Q: The target is the DUF1827 domain-containing protein from Amylolactobacillus. Every structure discussed here, and every verdict on binding, is computed rather than measured in a laboratory.
Target sequence: MHLIDVTNSYRRMVENQLAATDANLIKVYSLGNTTVIYSEARRHIDAVISNKVRKIKQMEVDFVIDNLFEKEIRPKLEINETERHRVIDITLRRETA
Starting minibinder: SRERVLAAVKELGPELAELVEKIENAKSDEERYKAKVHTIAAMIDFVMNFSEEQKKKFLMLITDYTAEQLEAMSLEEREQIILDGMMKLVAQ

Predicted structure:
């Protein structure tokens, strides 16, 4: 498995979102047919994993964590799943703001 | 127009329409931010998984382009117009 940075393919959407929110960084990755959006905002960093056609596999979640988050912060990650939309939100909360 | 896009999303991706409502119903800036990011992820999934026929159908619903004009566009141009239209649903 490999995360492919596809942010440039979605640059208009990314730019609009950066202008409309307090996020200071948004990256879009492809993991096969699964989409990963990495975003940094003032109080939290999110990796959002989404797949329209199937549930997200645990090995995809683990791979995203291993590639986007340092091992030492894994116990601090909050993982939430939306049942209807096949979305998993991996959140690191920050105390800087 | 936003109404036109919302109607098309309700027809072709009702799960996405539910996410858009979460943006509108958000009670805090953080909740709204997360709902927007979740919605954008789902929008990308819809565009990536639409067949060419589904993309043309969506475009016919949200634009006044003819089928001939749509066929003259590259795949990337059609996808970008779809994404631009869908972004009207997450913009304030």
The first edit is D45R, in the binder's helix 3. Asp45 hydrogen-bonds to the target's Thr35 and Ser50 and to the backbone of Asn51, and it lies against Ser50, Asn51 and Lys52. What does reversing its charge do?

A: D45R is disfavored by the calculation, by a plain margin, so Asp45 stays. The model doesn't settle on a trustworthy position for Arg45, so its new contacts can't be read. A likely reason is charge: an acidic residue suits the neighborhood of the target's Lys52, while arginine brings a second positive charge there.

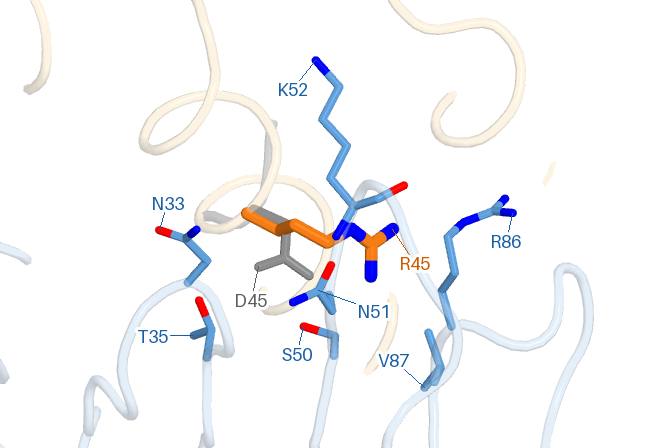
D45R, with the old side chain in gray, the new one in orange and target residues, including Thr35, Ser50, Asn51 and Lys52, in blue. Throughout, dashed lines are the polar contacts of just the one model drawn; the text counts only contacts that most of the models share.

Q: Next is A41V, also in helix 3. Ala41 is a small residue resting against the target's Ile37. Does a slightly larger hydrophobic side chain help?

A: The variant is predicted to be strongly damaging, and Ala41 is kept. Again the predicted placement is too uncertain to interpret, so the contacts don't explain the size of the loss. Valine is bulkier than alanine, but blaming a clash would go beyond what the model shows.

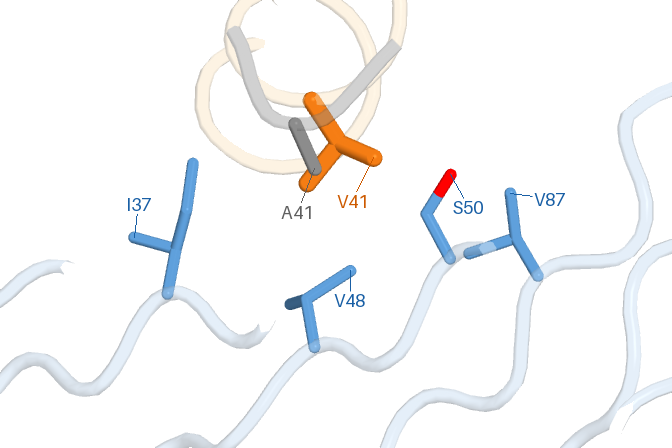
A41V, shown with the target's Ile37, Val48, Ser50 and Val87.

Q: Consider K34R. Lys34, in helix 3, forms salt bridges with the target's Asp46 and Asp89 and hydrogen-bonds to Thr91, though it also sits near the positively charged Arg93. Arginine keeps the charge. Is it an equal substitute?

A: Not here: K34R is disfavored by the calculation, plainly though not drastically, and the working design keeps Lys34. There is no reliable pose for Arg34. Since both residues are positively charged, charge alone can't account for the result, and the cause stays open.

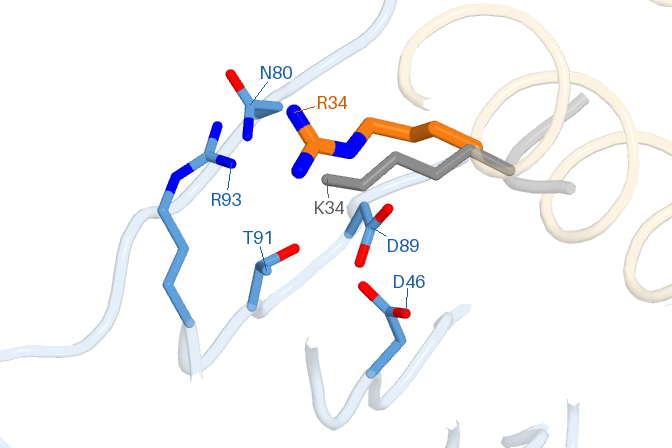
K34R, shown with the target's Asp46, Asp89, Thr91 and Arg93.

Q: M48K changes a helix 3 residue that has only slight contact with the target's Tyr10. What happens when Met48 becomes a lysine?

A: M48K is predicted to be advantageous, and it is carried forward. Lys48 hydrogen-bonds to the target's Thr35, where Met48 had little to hold. The likely gain is polarity: a long, charged side chain can make a hydrogen bond that methionine's cannot.

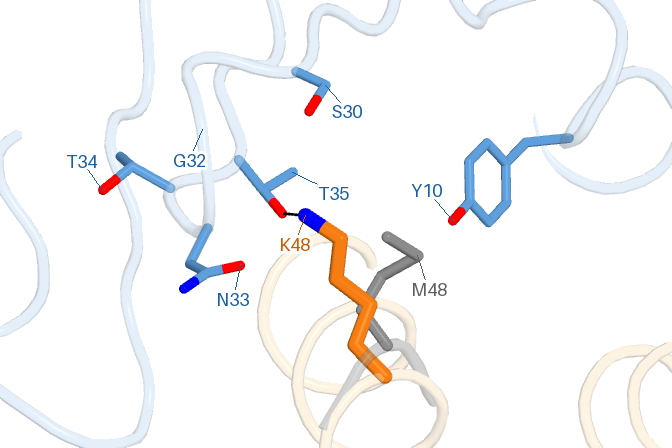
M48K, shown with the target's Tyr10, Asn33 and Thr35.

Q: With Lys48 in place, D45E returns to position 45. Asp45 still hydrogen-bonds to the target's Thr35 and Ser50, and touches Ser50, Asn51 and Lys52. Glutamate has the same charge on a longer side chain. Does the length matter?

A: It appears to. D45E is favored by the calculation and joins the working design. Glu45 hydrogen-bonds to Thr35 and to the backbone of both Thr35 and Lys52, and lies against Thr35, Ser50 and Asn51. Nearby, Lys48 gains a hydrogen bond to the backbone of the target's Asn33. The extra reach, with the negative charge retained, probably helps.

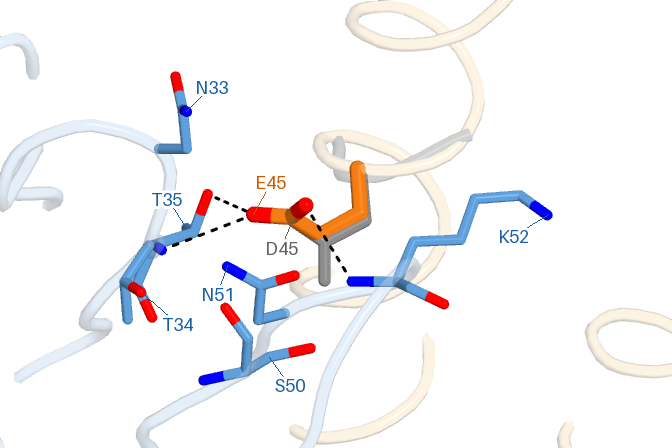
D45E, shown with the target's Asn33, Thr35, Ser50, Asn51 and Lys52.

Q: Now A41V is tried again, this time alongside Lys48 and Glu45. Ala41 still rests on the target's Ile37. Does the new background change the answer?

A: This time the variant is predicted to be tolerated, with no real change, so it isn't adopted. Val41 now has a readable position, touching the target's Thr35, Ile37 and Ser50. The added contacts bring no predicted benefit. The contrast with the earlier attempt suggests that the effect depends on the surrounding design, but the contacts don't show how.

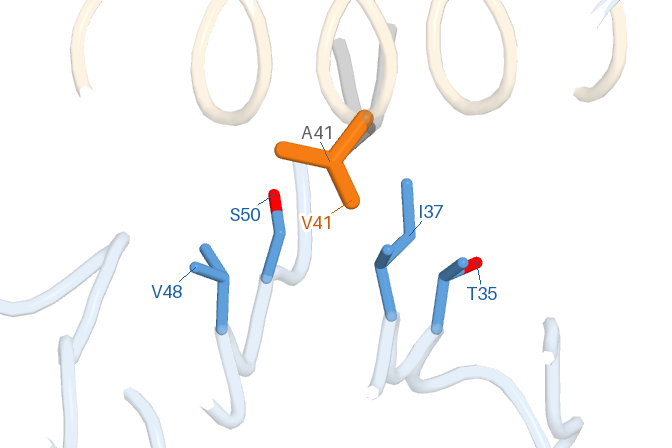
A41V in the updated design, shown with the target's Thr35, Ile37, Val48 and Ser50.

Q: K36F replaces a helix 3 lysine that lies against the target's Gln17. Would an aromatic ring make better use of that spot?

A: K36F is roughly neutral in the calculation, and Lys36 stays. Phe36 spreads over more of the target, reaching Asn16, Gln17, Ala20 and Thr21. Binder residue Tyr33 also gains polar contacts with Ser39 and Asp46, while His38 loses its packing on Asp89. One plausible reading is that a greasy ring gains little from a patch that is largely polar.

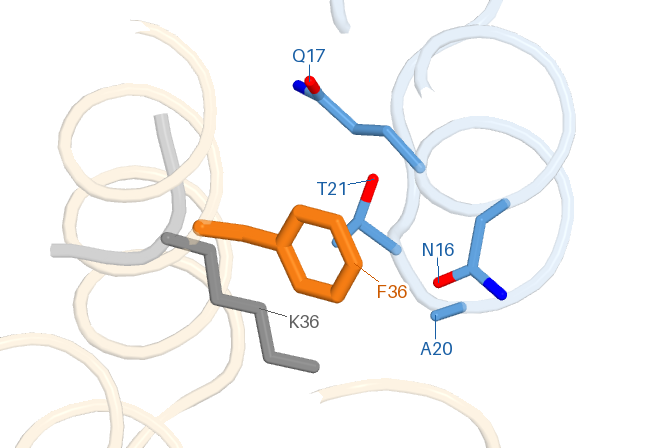
K36F, shown with the target's Asn16, Gln17, Ala20 and Thr21.

Q: L83F moves to helix 6, where Leu83 packs against the target's Tyr10 and Met13. Can phenylalanine fill the same place?

A: Yes, by this prediction: L83F is tolerated, with no meaningful gain or loss, and the working design keeps Leu83. Phe83 meets the same two target residues, and binder residue Gln80 picks up a contact with Arg12. Both side chains are hydrophobic, which probably explains why they are interchangeable here.

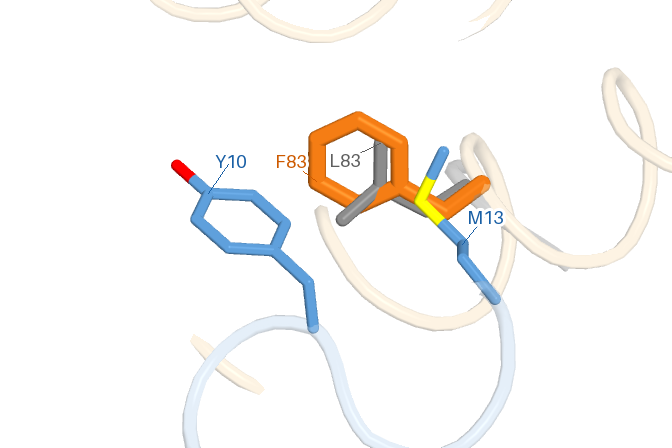
L83F, shown with the target's Tyr10 and Met13.

Q: E30W is in helix 3. Glu30 touches the target's His44 and forms a salt bridge with Arg93. What if tryptophan takes over?

A: E30W is predicted to be damaging, to a plain degree, and is dropped. Trp30 covers more surface, packing on His44, Thr91 and Arg93, but it can't form the salt bridge. Tyr33 gains a hydrogen bond to Asp46 yet loses packing on Ala23 and Ala41, and Met43 loses its contact with Met13. The missing negative charge opposite Arg93 is a likely part of the cost.

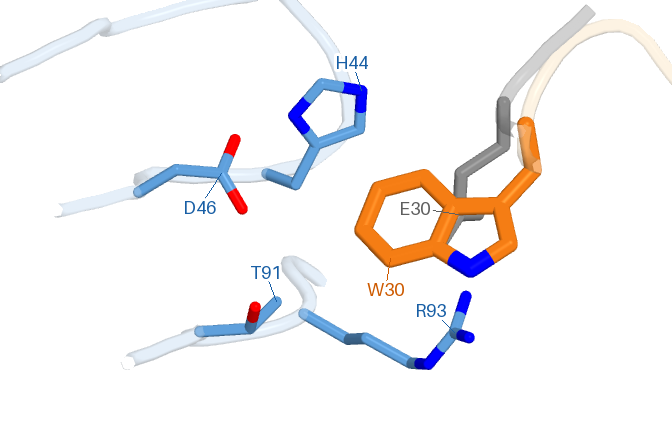
E30W, shown with the target's His44, Asp46, Thr91 and Arg93.

Q: E45H tests another polar residue in place of Glu45, which hydrogen-bonds to the target's Thr35 and to the backbone of Thr35 and Lys52. Is polarity enough?

A: Apparently not, as E45H is disfavored by the calculation and Glu45 remains. His45 rests on Asn51 and Lys52 without any of the former hydrogen bonds. Lys48 also loses its bonds to Asn33 and Thr35, and Lys34 its salt bridge with Asp89. Histidine lacks glutamate's negative charge, which probably matters beside Lys52.

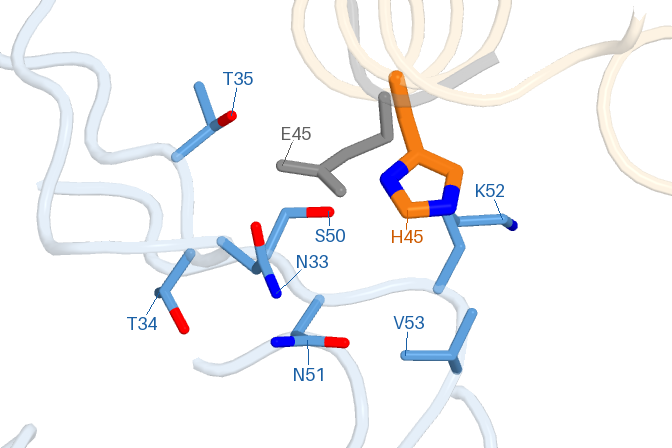
E45H, shown with the target's Thr35, Ser50, Asn51 and Lys52.

Q: V37E puts an acid in the middle of helix 3. Val37 packs on the target's Ile37 and Val48. How does the site take a charge?

A: Poorly: the variant is predicted to be damaging, and Val37 is retained. Glu37 hydrogen-bonds to the target's Ser39 and still touches Val48, but it loses Ile37 and comes close to the like-charged Asp46. A charged group is probably a poor trade for hydrophobic contact here.

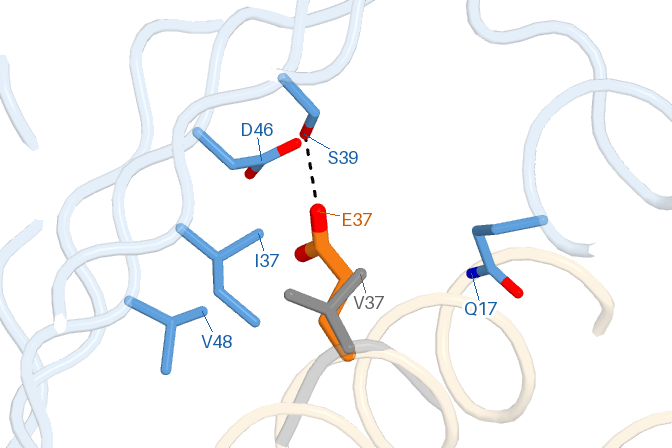
V37E, shown with the target's Ile37, Ser39, Asp46 and Val48.

Q: F46M is next. Phe46, in helix 3, packs on the target's Lys52. What does the smaller, flexible methionine do?

A: F46M is favored by the calculation, so Met46 enters the working design beside Lys48 and Glu45. The contacts don't explain it: Met46 only grazes Lys52, and Glu45 loses its hydrogen bond to the backbone of Thr35. All that can be said is that the aromatic ring seems unnecessary.

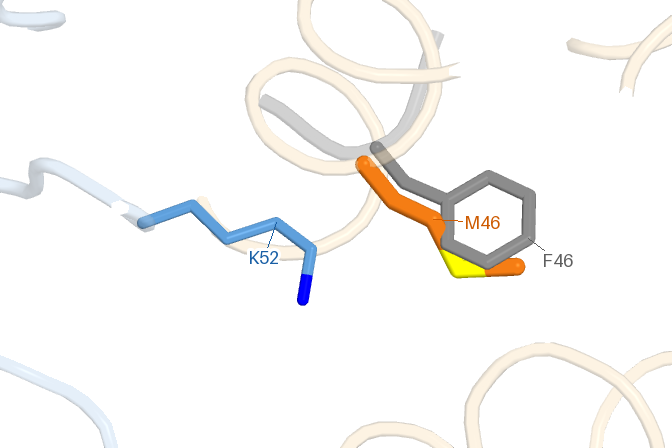
F46M, shown with the target's Lys52.

Q: E45F puts an aromatic ring at position 45. Glu45 now hydrogen-bonds to the target's Thr35 and the backbone of Lys52, and touches Thr35, Ser50 and Asn51. Can packing replace those bonds?

A: The prediction says no, by a large margin, and Glu45 stays. Phe45 packs on Lys52 and Val53, but the hydrogen bonds vanish. Lys34 also loses its salt bridge with Asp89, and Ala41 its contact with Ile37. A nonpolar ring can offer neither the charge nor the hydrogen bonding of glutamate, the likeliest reason for the loss.

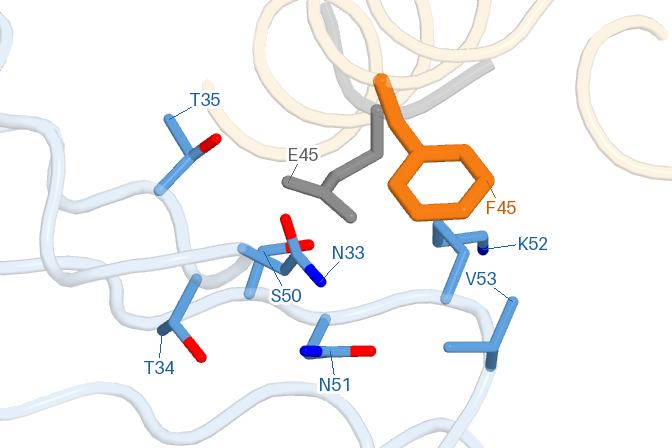
E45F, shown with the target's Thr35, Ser50, Asn51, Lys52 and Val53.

Q: K48N shortens Lys48, which hydrogen-bonds to the target's Thr35 and to the backbone of Asn33. Asparagine is polar too. Does it suffice?

A: K48N is disfavored by the calculation, plainly, and Lys48 is kept. Asn48 has only faint contact with Tyr10 and Thr35, and both hydrogen bonds are gone, although Glu45 gains one to the backbone of Thr35. The shorter side chain probably can't reach what lysine does.

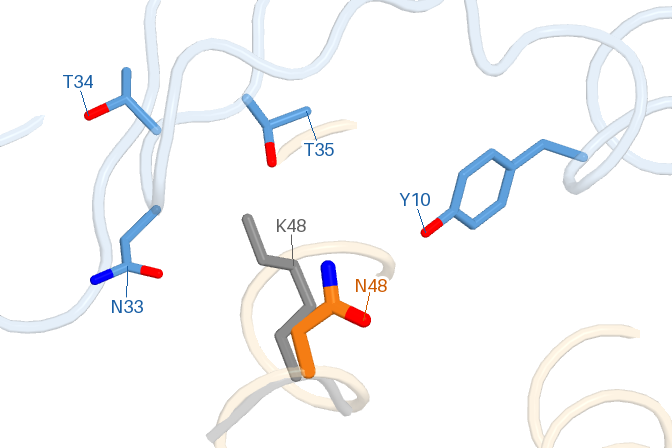
K48N, shown with the target's Tyr10, Asn33 and Thr35.

Q: A91L is in the loop near the end of the binder chain, where Ala91 has no steady contact with the target. Could leucine create one?

A: Hardly. A91L is predicted to be tolerated, with no real change, and Ala91 stays. Leu91 just grazes the target's Asn16. Elsewhere, small gains at Glu45 and Met87 sit beside lost packing at His38, Ala41 and Ile44. Such faint contact is unlikely to add much.

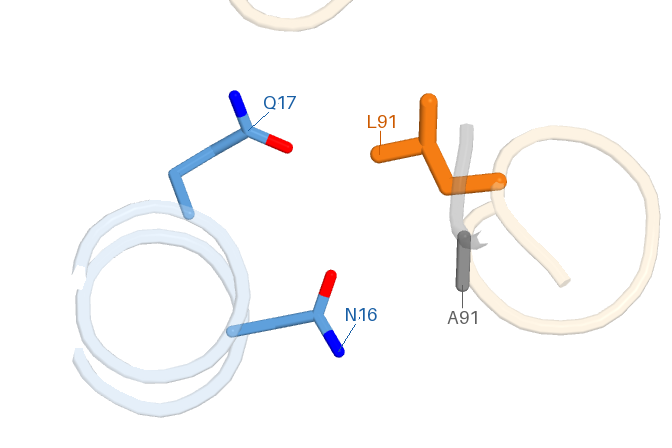
A91L, shown with the target's Asn16 and Gln17.

Q: V37K tries the opposite charge at position 37, where Val37 packs on the target's Ile37 and Val48. Does a positive side chain fare differently from glutamate?

A: It fares badly as well: V37K is predicted to be severely damaging, and Val37 remains. Lys37 hydrogen-bonds to Ser39 but loses both hydrophobic contacts. Tyr33 also gives up its bond to Ser39 and its packing on Ala23 and Ala41. As either charge is disfavored, the site probably needs a nonpolar side chain.

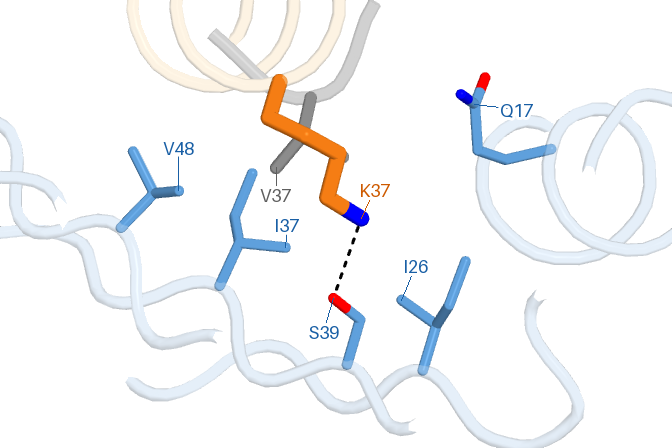
V37K, shown with the target's Ile37, Ser39 and Val48.

Q: L19Q is in helix 2. Leu19 has no steady contact with the target. Does a polar residue find a partner there?

A: Not a firm one. L19Q is roughly neutral in the calculation, so Leu19 stays. Gln19 only skims the target's Glu83, and Lys34 gains some packing on Thr91. With so little contact before or after, a small effect is unsurprising.

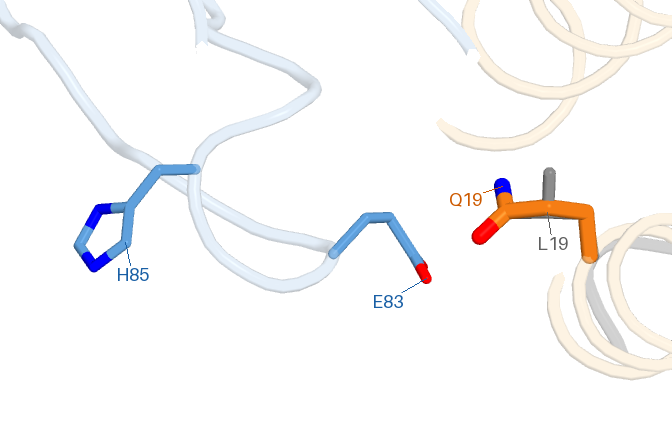
L19Q, shown with the target's Glu83 and His85.

Q: L83K puts a charge on helix 6, where Leu83 packs on the target's Tyr10 and Met13. Is the site as forgiving as it was with phenylalanine?

A: No. L83K is strongly disfavored by the calculation, and Leu83 is kept. Lys83 still touches Tyr10 and Met13 and even hydrogen-bonds to the backbone of Ser9, but Ile44 loses its packing on Met13. A charge in this hydrophobic spot is the probable problem.

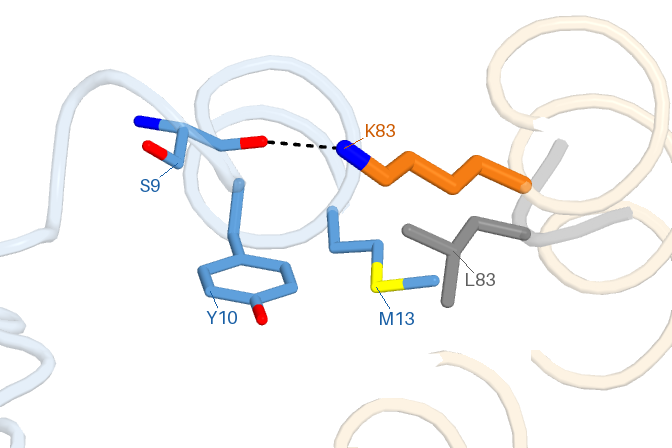
L83K, shown with the target's Ser9, Tyr10 and Met13.

Q: L19E returns to helix 2, replacing Leu19, which still has no steady target contact, with an acid. What does the charge do?

A: Little: L19E is predicted to be tolerated and is not adopted. Glu19 also finds no steady partner. Glu45 gains packing on Lys52, while Asp84 loses packing on Arg12. The position seems too detached from the target for its chemistry to count for much.

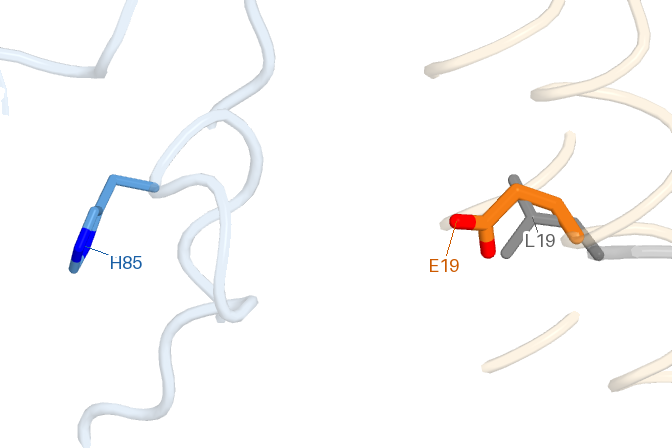
L19E, shown with the target's His85.

Q: Which design stands as the overall best?

A: It is the starting design with M48K + D45E + F46M, and its predicted binding is far better than the start's.
Final design: SRERVLAAVKELGPELAELVEKIENAKSDEERYKAKVHTIAAMIEMVKNFSEEQKKKFLMLITDYTAEQLEAMSLEEREQIILDGMMKLVAQ

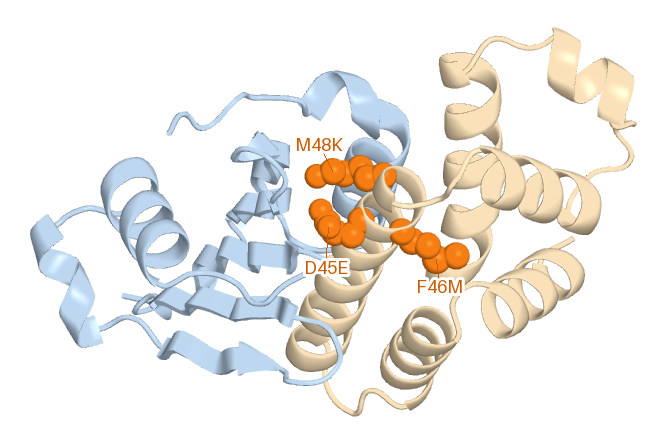
The whole final complex, with the target in pale blue, the binder in pale orange and the side chains that differ from the start as orange spheres.

Q: What, then, does this target want from a binder?

A: The predictions favor a helix like the binder's helix 3, which carries most of the interface, supported by helix 6. At position 45, they favor glutamate, long and negatively charged, near the target's Thr35 and Lys52; aspartate is second best, and arginine, histidine and phenylalanine are worth avoiding. At 48, lysine suits the hydrogen bonds to Thr35 and Asn33, while methionine and asparagine fall short.

Charge pairing also matters at the edge. Glu30 faces the target's Arg93, and tryptophan doesn't make up for losing that pair. Lys34 faces Asp46 and Asp89, and even arginine is disfavored there, for reasons that remain unclear.

The hydrophobic positions need to stay that way. Val37 belongs against Ile37 and Val48, with neither charge welcome. Position 83 accepts leucine or phenylalanine against Tyr10 and Met13, but not lysine. Position 41 is best left as alanine, since valine ranges from harmful to neutral depending on the background. At 46, methionine is preferred to phenylalanine, without a clear contact to explain it.

Finally, more contact is not automatically better: the wider reach of Phe36 and Trp30 earns no predicted gain. Positions 19 and 91, which barely meet the target, offer little to work with.